# Designing a minibinder against a fibulin C-terminal Ig-like domain

The target was the C-terminal Ig-like domain of a fibulin-type protein from bony vertebrates. Its site comprised an exposed strand edge, the neighbouring N-terminal strand, a hydrophobic patch and an aromatic C-terminal tail.

Target sequence: MVISLPAIRDFNRPEEIVFLRTAAPAHSAHWPNPHNIIFDIQGGNVQSSFDIVKRYERGAAVGVVRQVKPITGPLQTVLKVAMNHVTSGVISHRNIINLHIFVSKFWF

Starting 67-residue binder: GDNNPGVDVEARYKRVIRFKRHRLLIEYTNRRGIARYSVYEIKGRRHILLDTLDTPEETLRFIKSLQ

Modelled complex:
């Protein structure tokens, strides 16, 4: 997924930019237990400018990628984010999401 | 077969900027890889849609065209 971000010079608070949700297979009658889903960043976190937090929406886990530091553009990075499904204390399945982030030199 | 759950990804954010005499709200959305910039003028409590664009370059050109 390709995402464009503005150059931000007056950064006062974390900004939520990307939302990750489970998408059930067509035949699935079972949603994963949201307590068994863990989100993390696997790479591409230039200057530690991003984090990810878990929220619950309608009983489902949502990963929220936030920008927590200003980034001076222009810049390109691939932010690698994981949705991890945990069974019995170990990761049983992992979805890797590559966010191709382009930070422009413009304020938008 | 793909029996594992997938991931639905949505990006969105908003910015308020000033350019010349305009106070603009720029909303970025990206769902299913379809990117959209919606540029509004802020007039009091109202947001008036001026244009919707696909790229930052088109968006900049539009903003620079404002009187």
């Amino acid at each position: 997924m390709v995402i464009s971000l503005p150059a931000i010079r007056d950064f006062n608070r974390p900004e939520e930019i990307v939302f990750l949700r489970t998408a059930a297979p067509a035949h699935s009658a079972h949603w994963p237990n949201p307590h068994n889903i863990i989100f993390d960043i696997q790479g591409g976190n230039v200057q530690s400018s991003f984090d990810i937090v878990k929220r619950y929406e309608r009983g489902a886990a949502v990963g929220v990628v936030r920008q927590v530091k200003p980034i001076t553009g222009p810049l390109q990075t691939v932010l690698k984010v994981a949705m991890n499904h945990v069974t019995s204390g170990v990761i049983s399945h992992r979805n890797i999401i590559n966010l191709h982030i382009f930070v422009s030199k413009f304020w938008f | 077969g793909d029996n594992n759950p997938g991931v639905d990804v949505e990006a969105r954010y908003k910015r308020v900027i000033r350019f010349k005499r305009h106070r603009l709200l720029i909303e970025y959305t990206n769902r299913r890889g379809i990117a959209r910039y919606s540029v509004y003028e802020i007039k009091g409590r109202r947001h008036i849609l001026l244009d919707t664009l696909d790229t930052p370059e088109e968006t900049l050109r539009f903003i620079k065209s404002l009187q």

All structures and outcomes here were computed from models of the interface, and none was measured.

The binder's first strand paired with the target backbone from Ile17 to Ala23. Its sheet also faced target Met1 to Pro6, while its helix reached target Phe106 and Phe108. Each design was made from, and compared with, the current lead, initially the starting binder. Changes always refer to binder residues.

## The pairing strand

Asp8Arg/Arg15Lys was predicted to be tolerated, with no real gain. Binder position 8 kept its backbone hydrogen bond to target Arg21, and the new arginine packed against that residue despite their like charges. Binder Lys15 traded contact with target Pro6 for packing and a hydrogen bond at target Phe108. The starting binder remained the current lead.

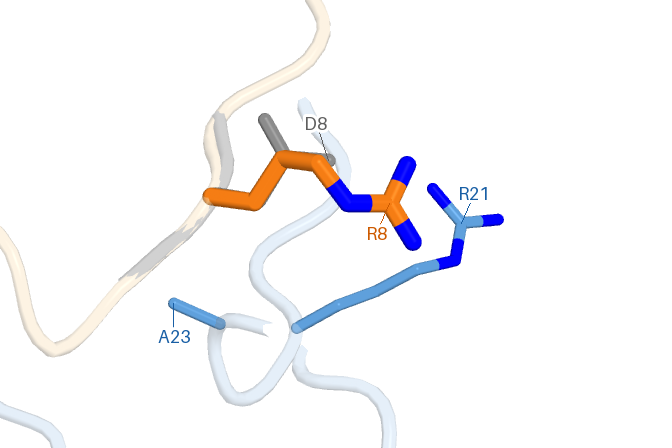
Asp8Arg beside target Arg21 and Ala23, with the old side chain gray, the new one orange and target residues blue. Only one of the repeated predictions is pictured each time, with dashes for its possible hydrogen bonds; the discussion ignores those that don't recur across predictions.

Val7Trp/Arg12Tyr/Ile17Trp ranked about level and was not kept. Binder Trp7 left target Asn95 and Ile97 and reached Trp31, Ile37 and Phe39. Binder Tyr12 lost the arginine's packing on target Phe19, while binder Trp17 added target Phe108. The extra aromatic surface brought no net benefit.

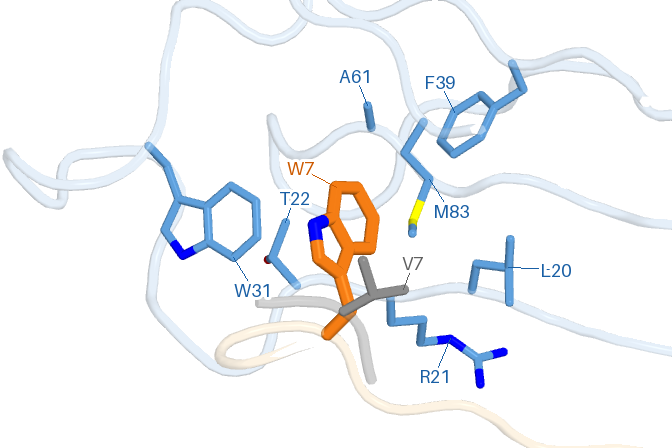
Val7Trp among target Leu20, Trp31, Phe39 and Met83.

Ala11Phe/Tyr13Leu/Lys14His came out far behind in the prediction. Binder Phe11 spread from target Ile3 onto Leu5 and Ile17, and position 14 stayed peripheral. Leucine, lacking a hydroxyl, lost binder Tyr13's hydrogen bond to the target Ser4 backbone, along with its packing on target Leu5. That loss or crowding at position 11 could have been responsible.

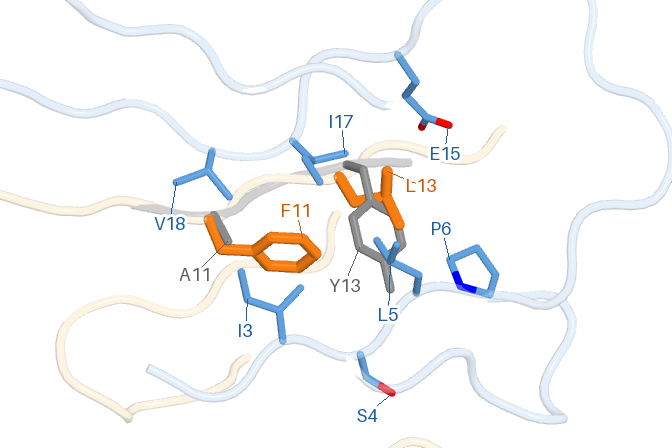
Tyr13Leu and Ala11Phe near target Ile3, Ser4, Leu5 and Ile17.

## The helix and the target's tail

Tyr37Phe/Leu60Arg was a better predicted binder and became the current lead. Binder Phe37 gave up a hydrogen bond to target Ser4. Binder Arg60 kept the leucine's packing on target Phe106 and Phe108 and added a hydrogen bond to the Phe108 backbone. Arginine's long stem and polar tip plausibly suited this chain end, though neither change was tested alone.

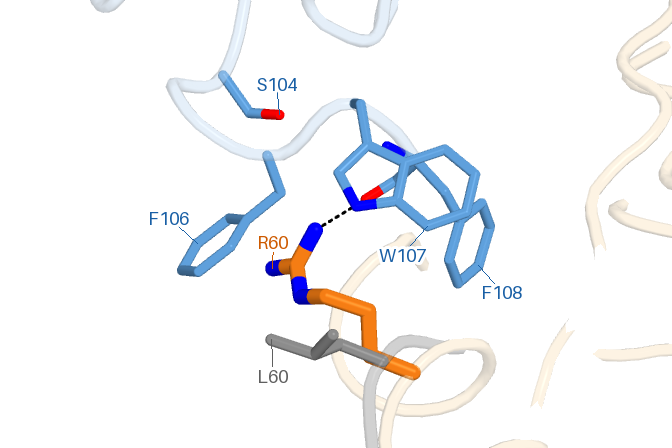
Leu60Arg beside target Phe106, Trp107 and Phe108.

Asp8Glu/Pro56Asp/Arg60Asn ranked better again and took over as the current lead, retaining Phe37. Binder Glu8 added packing on target Ala23. Where the proline had only grazed target Ser4, binder Asp56 hydrogen-bonded to target Ser104 and lay against Phe106. Binder Asn60 touched only target Phe106, so the arginine's hydrogen bond was apparently dispensable. Binder Arg15 and Tyr28 also gained hydrogen bonds to the target backbone at Pro6 and Ser4, respectively, suggesting a better overall seating.

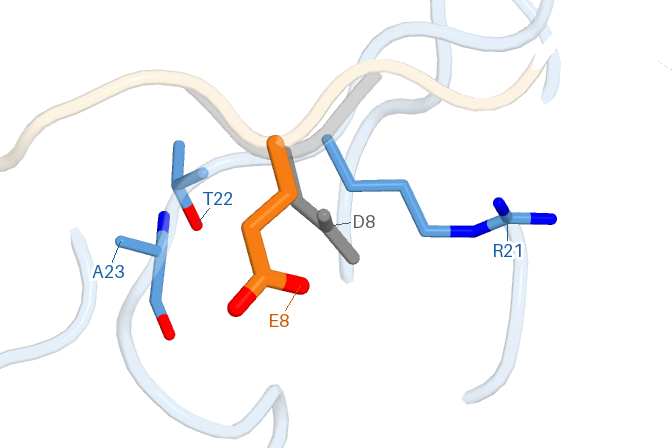
Asp8Glu alongside target Arg21, Thr22 and Ala23.

Val9Leu/Asp56Asn/Glu57Val ranked worse and was dropped. Binder Leu9 and Val57 kept their predecessors' partners. Binder Asn56, however, moved its hydrogen bond from target Ser104 to Ser4 and left Phe106, perhaps weakening the helix's hold on the tail.

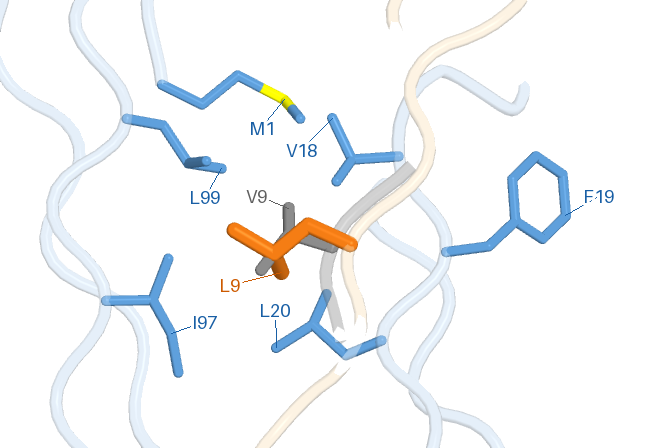
Val9Leu among target Met1, Leu20 and Ile97.

## The binder's loops and sheet face

Pro5Lys/Asp54Glu made little difference to the prediction, so the current lead stood. Binder position 5 exchanged packing on target His85 for a backbone hydrogen bond with target Asn95. Position 54 had no lasting target contact with either acid.

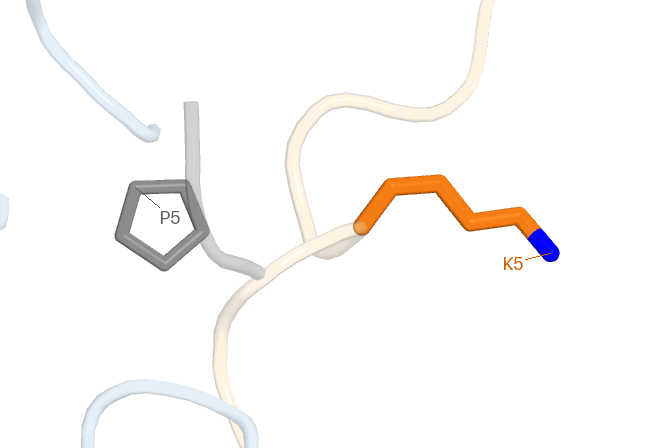
Pro5Lys, with the old binder overlaid on the new pose and no target residue near enough to draw.

Tyr13Arg/Glu57Val/Asn60Arg was predicted to be severely damaging. Binder Arg13 formed a salt bridge with target Glu15 and a hydrogen bond to Gln67, but abandoned the Ser4 backbone and Leu5. Binder positions 57 and 60 still packed on target Phe106. Since Arg60 had appeared in an earlier lead, losing the tyrosine seemed the likelier cause, despite the attractive new charge pair.

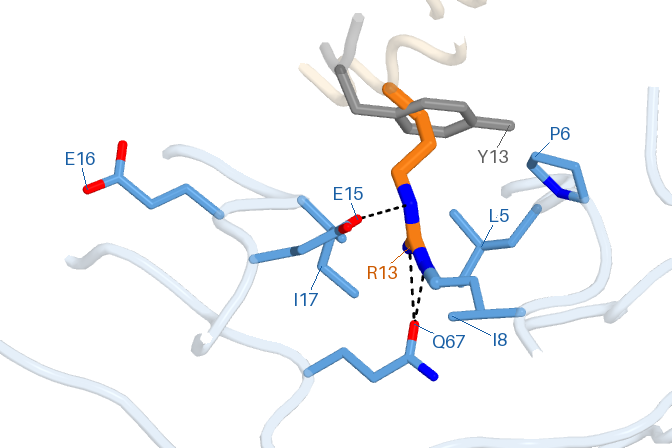
Tyr13Arg with target Leu5, Pro6, Glu15 and Gln67.

Arg15Ser/Ile26Leu/Ile63Trp was a much poorer predicted binder. Binder Arg15 had tied together the target's Pro6 and Phe108 backbones and its Glu15 carboxylate, and serine was too short to do the same. Binder Leu26 shifted from target Phe108 to Pro6, while binder Trp63 added target Trp107. Binder Tyr28 also lost target Ser4, so the damage may have had several sources.

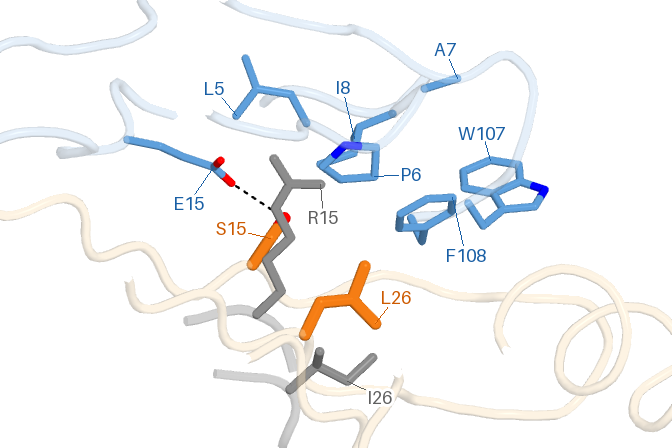
Arg15Ser and Ile26Leu near target Pro6, Ile8, Glu15 and Phe108.

Asn4Gln/Ile17Thr/Tyr28Val ranked far worse. Binder Gln4 lost a hydrogen bond to target His93, and binder Thr17 still touched target Phe108. Binder Val28 could not replace the tyrosine's hydrogen bond to the target Ser4 backbone. Binder Tyr13 and Arg15 lost polar contacts too, hinting that Tyr28 supported its neighbours.

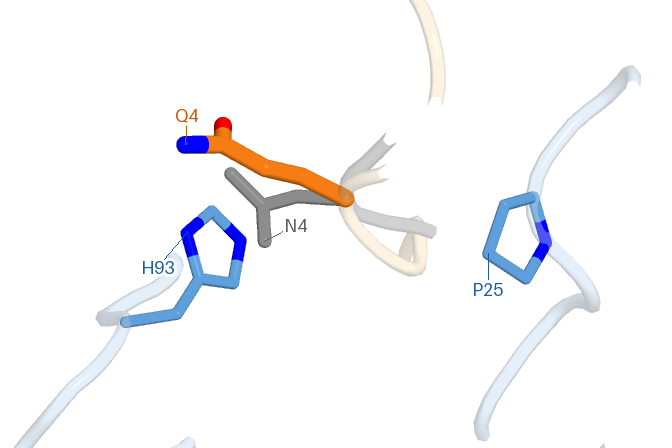
Asn4Gln beside target Pro25 and His93.

## The binder's first and third strands

Val9Thr/Glu10Asp came out even in the prediction and was not adopted. Binder Thr9, shaped much like valine, kept target Met1 and Leu20 but lost Ile97. The shorter binder Asp10 preserved both the backbone pairing with target Phe19 and the salt bridge to Arg21.

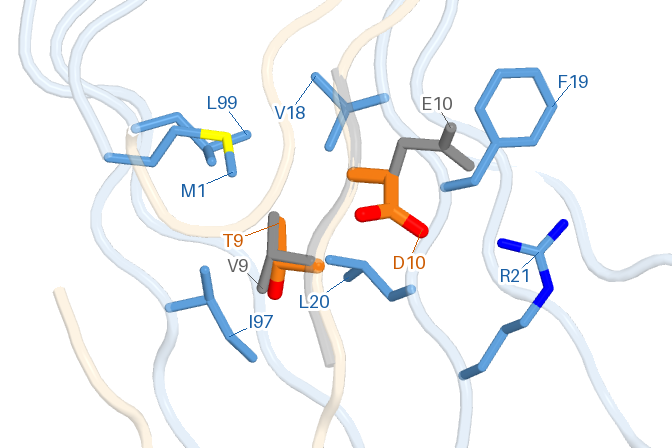
Val9Thr and Glu10Asp near target Met1, Phe19, Leu20, Arg21 and Ile97.

Phe37Met/Glu57Pro fell far behind the current lead in the prediction. Binder Met37 kept target Phe108 but lost Ser4, as did binder Tyr28, and binder Pro57 no longer reached target Phe106. Proline may have distorted the helix, or flexible methionine may have supported the sheet face less well than a ring.

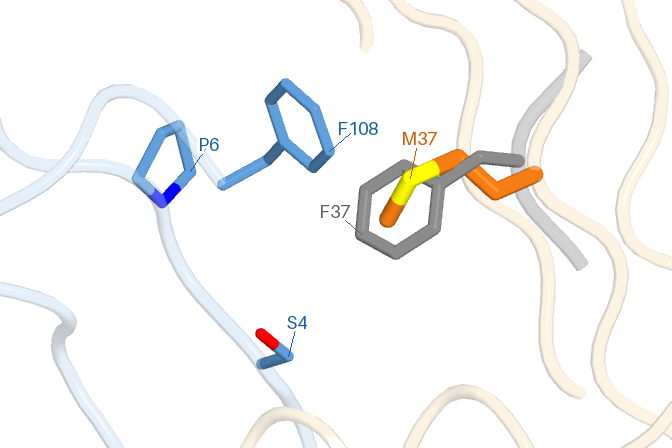
Phe37Met near target Ser4, Pro6 and Phe108.

Ala11Ile/Phe37Pro was predicted to be highly damaging. Binder Ile11 added target Met1 to its contact with Ile3, but binder Pro37 made no stable target contact, and binder Tyr13 and Arg15 lost their bonds to the target's N-terminal backbone. Proline lacks the amide hydrogen used in strand pairing and may have disturbed the sheet, although bulk at position 11 was also suspect.

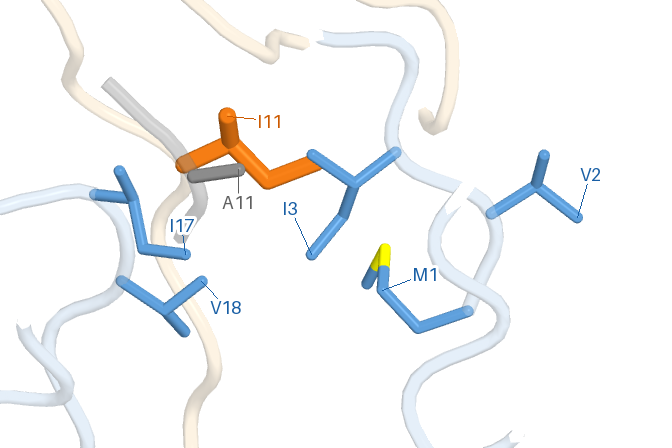
Ala11Ile beside target Met1, Ile3 and Ile17.

Ile17Trp/Thr59Val was tolerated in the prediction without displacing the current lead. Both binder positions stayed on target Phe108, and the tryptophan added target Trp107. Binder Arg15 lost its hydrogen bond to target Pro6 here too, so that loss alone probably did not explain the poorer designs.

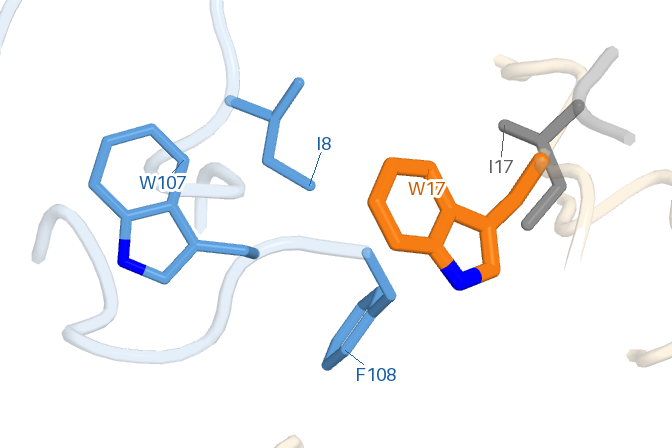
Ile17Trp beside target Ile8, Trp107 and Phe108.

Val7Ile/Glu8Gln ranked much the same as the current lead and was set aside. Binder Ile7 held target Met83, Asn95 and Ile97 but lost Leu20. Binder Gln8 reproduced the glutamate's contacts with target Arg21 and Ala23, suggesting that negative charge was unnecessary there.

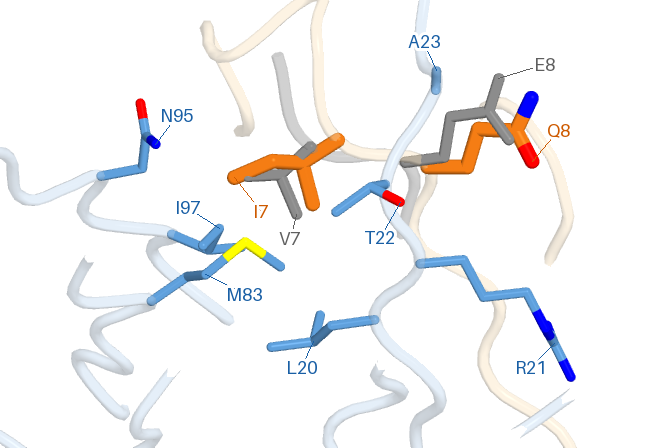
Val7Ile and Glu8Gln near target Leu20, Arg21, Ala23, Met83 and Ile97.

## Around the target's N-terminal strand

Arg12Tyr/Ile26Met/Tyr28Leu proved a far poorer predicted binder. Binder Tyr12 kept its backbone pairing but left target Phe19. Binder Met26 lost target Phe108, and binder Leu28 lost target Ser4. Arg12Tyr had been tolerated in another combination, which pointed toward the two second-strand changes.

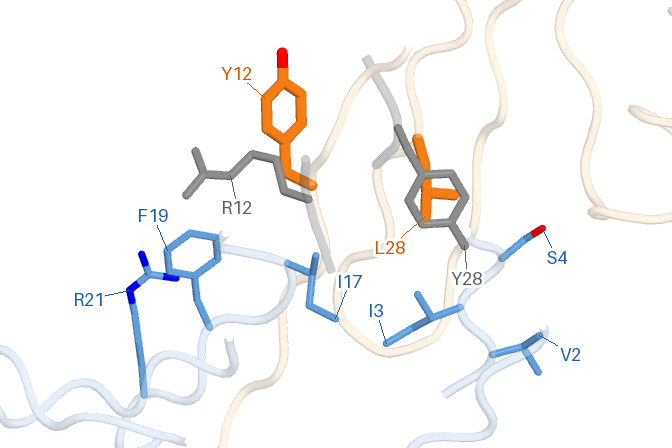
Arg12Tyr and Tyr28Leu with target Ser4, Ile17, Phe19 and Arg21.

Pro5Ser/Glu10Lys/Tyr13Trp came out behind in the prediction. Binder Ser5 traded target His85 for a backbone bond with Asn95, and binder Lys10 lost the salt bridge to target Arg21. Binder Trp13, which has a ring NH, kept the hydrogen bond to target Ser4 and the packing on Leu5. That may explain why the drop was milder than in the designs with leucine or arginine there.

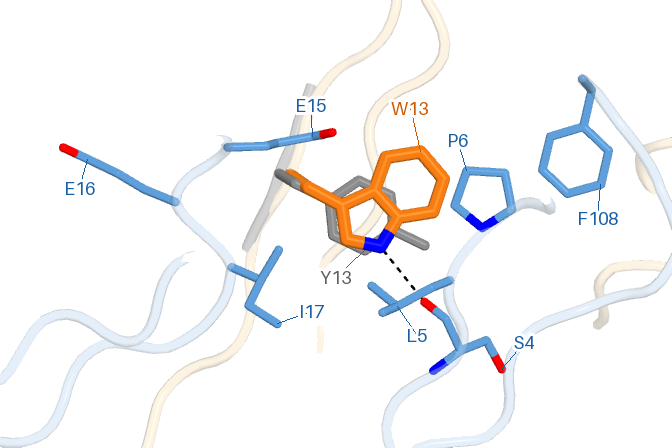
Tyr13Trp among target Ser4, Leu5, Pro6 and Ile17.

Tyr13Leu/Arg15Phe/Ile17Phe ranked much worse. Binder Leu13 touched only target Ile17. Binder Phe15 packed on target Pro6 and Phe108 without the arginine's hydrogen bonds or salt bridge, and binder Phe17 stayed on target Phe108. Hydrophobic packing seemed a poor substitute for the polar links.

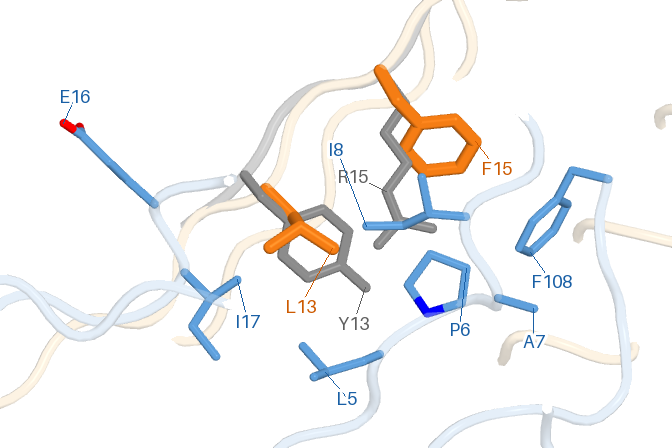
Tyr13Leu and Arg15Phe near target Leu5, Pro6, Ile17 and Phe108.

Ala11Val/Ile26His was predicted to be very damaging. The complex could not be modelled reliably, so contacts offered no explanation. In the current lead, binder Ala11 had rested on target Ile3 and binder Ile26 on target Phe108, and extra bulk at the former or polarity at the latter might have disrupted the fit.

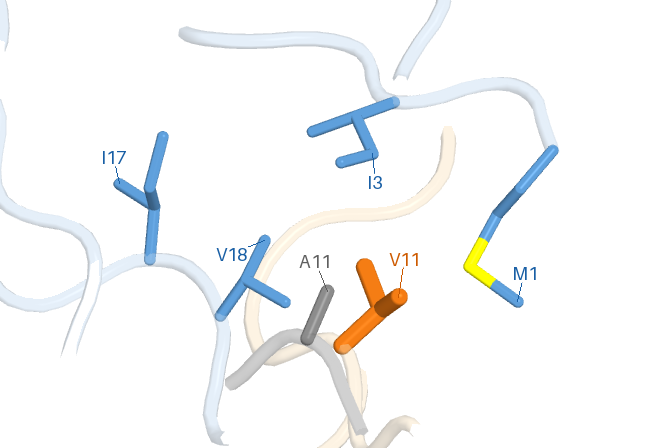
Ala11Val near target Met1, Ile3, Ile17 and Val18.

## What this target wants from a binder

The best design overall carried Asp8Glu/Tyr37Phe/Pro56Asp/Leu60Asn. It ranked far better than the starting binder, with a confidently predicted interface.

Final sequence: GDNNPGVEVEARYKRVIRFKRHRLLIEYTNRRGIARFSVYEIKGRRHILLDTLDTDEETNRFIKSLQ

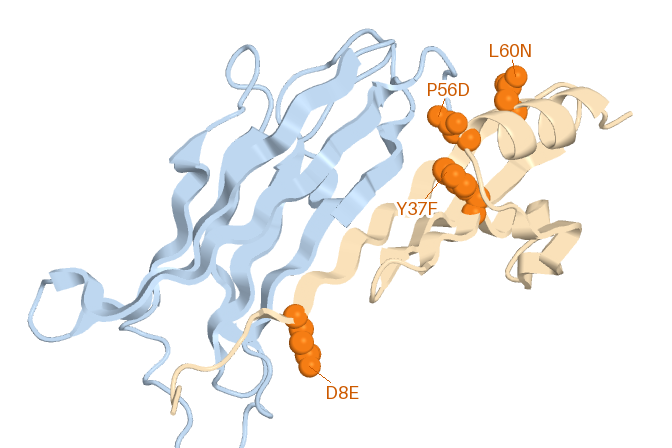
The final complex, with the target pale blue, the binder pale orange and side chains differing from the start as orange spheres.

The predictions favored a binder strand paired along target Ile17 to Ala23, with hydrophobic or similarly shaped side chains at binder positions 7 and 9 and an acid at 10 facing target Arg21. Binder positions 5, 8 and 17 accepted varied side chains, and added bulk at 7 or 17 brought no evident gain.

Near the target's N-terminus, they favored binder Tyr13 and Tyr28, whose rings packed while hydrogen-bonding to the target Ser4 backbone, and a long, positive side chain at binder 15. At the tail, they favored binder Ile26 and Phe37 against target Phe108, and binder Asp56 reaching target Ser104 and Phe106.

The changes to avoid were those that removed the hydrogen-bonding rings at binder 13 or 28, enlarged Ala11, replaced Ile26, stripped the charge from 15, or put proline at 37 or 57. Each appeared only alongside other changes, so these preferences remained inferences from the predicted patterns.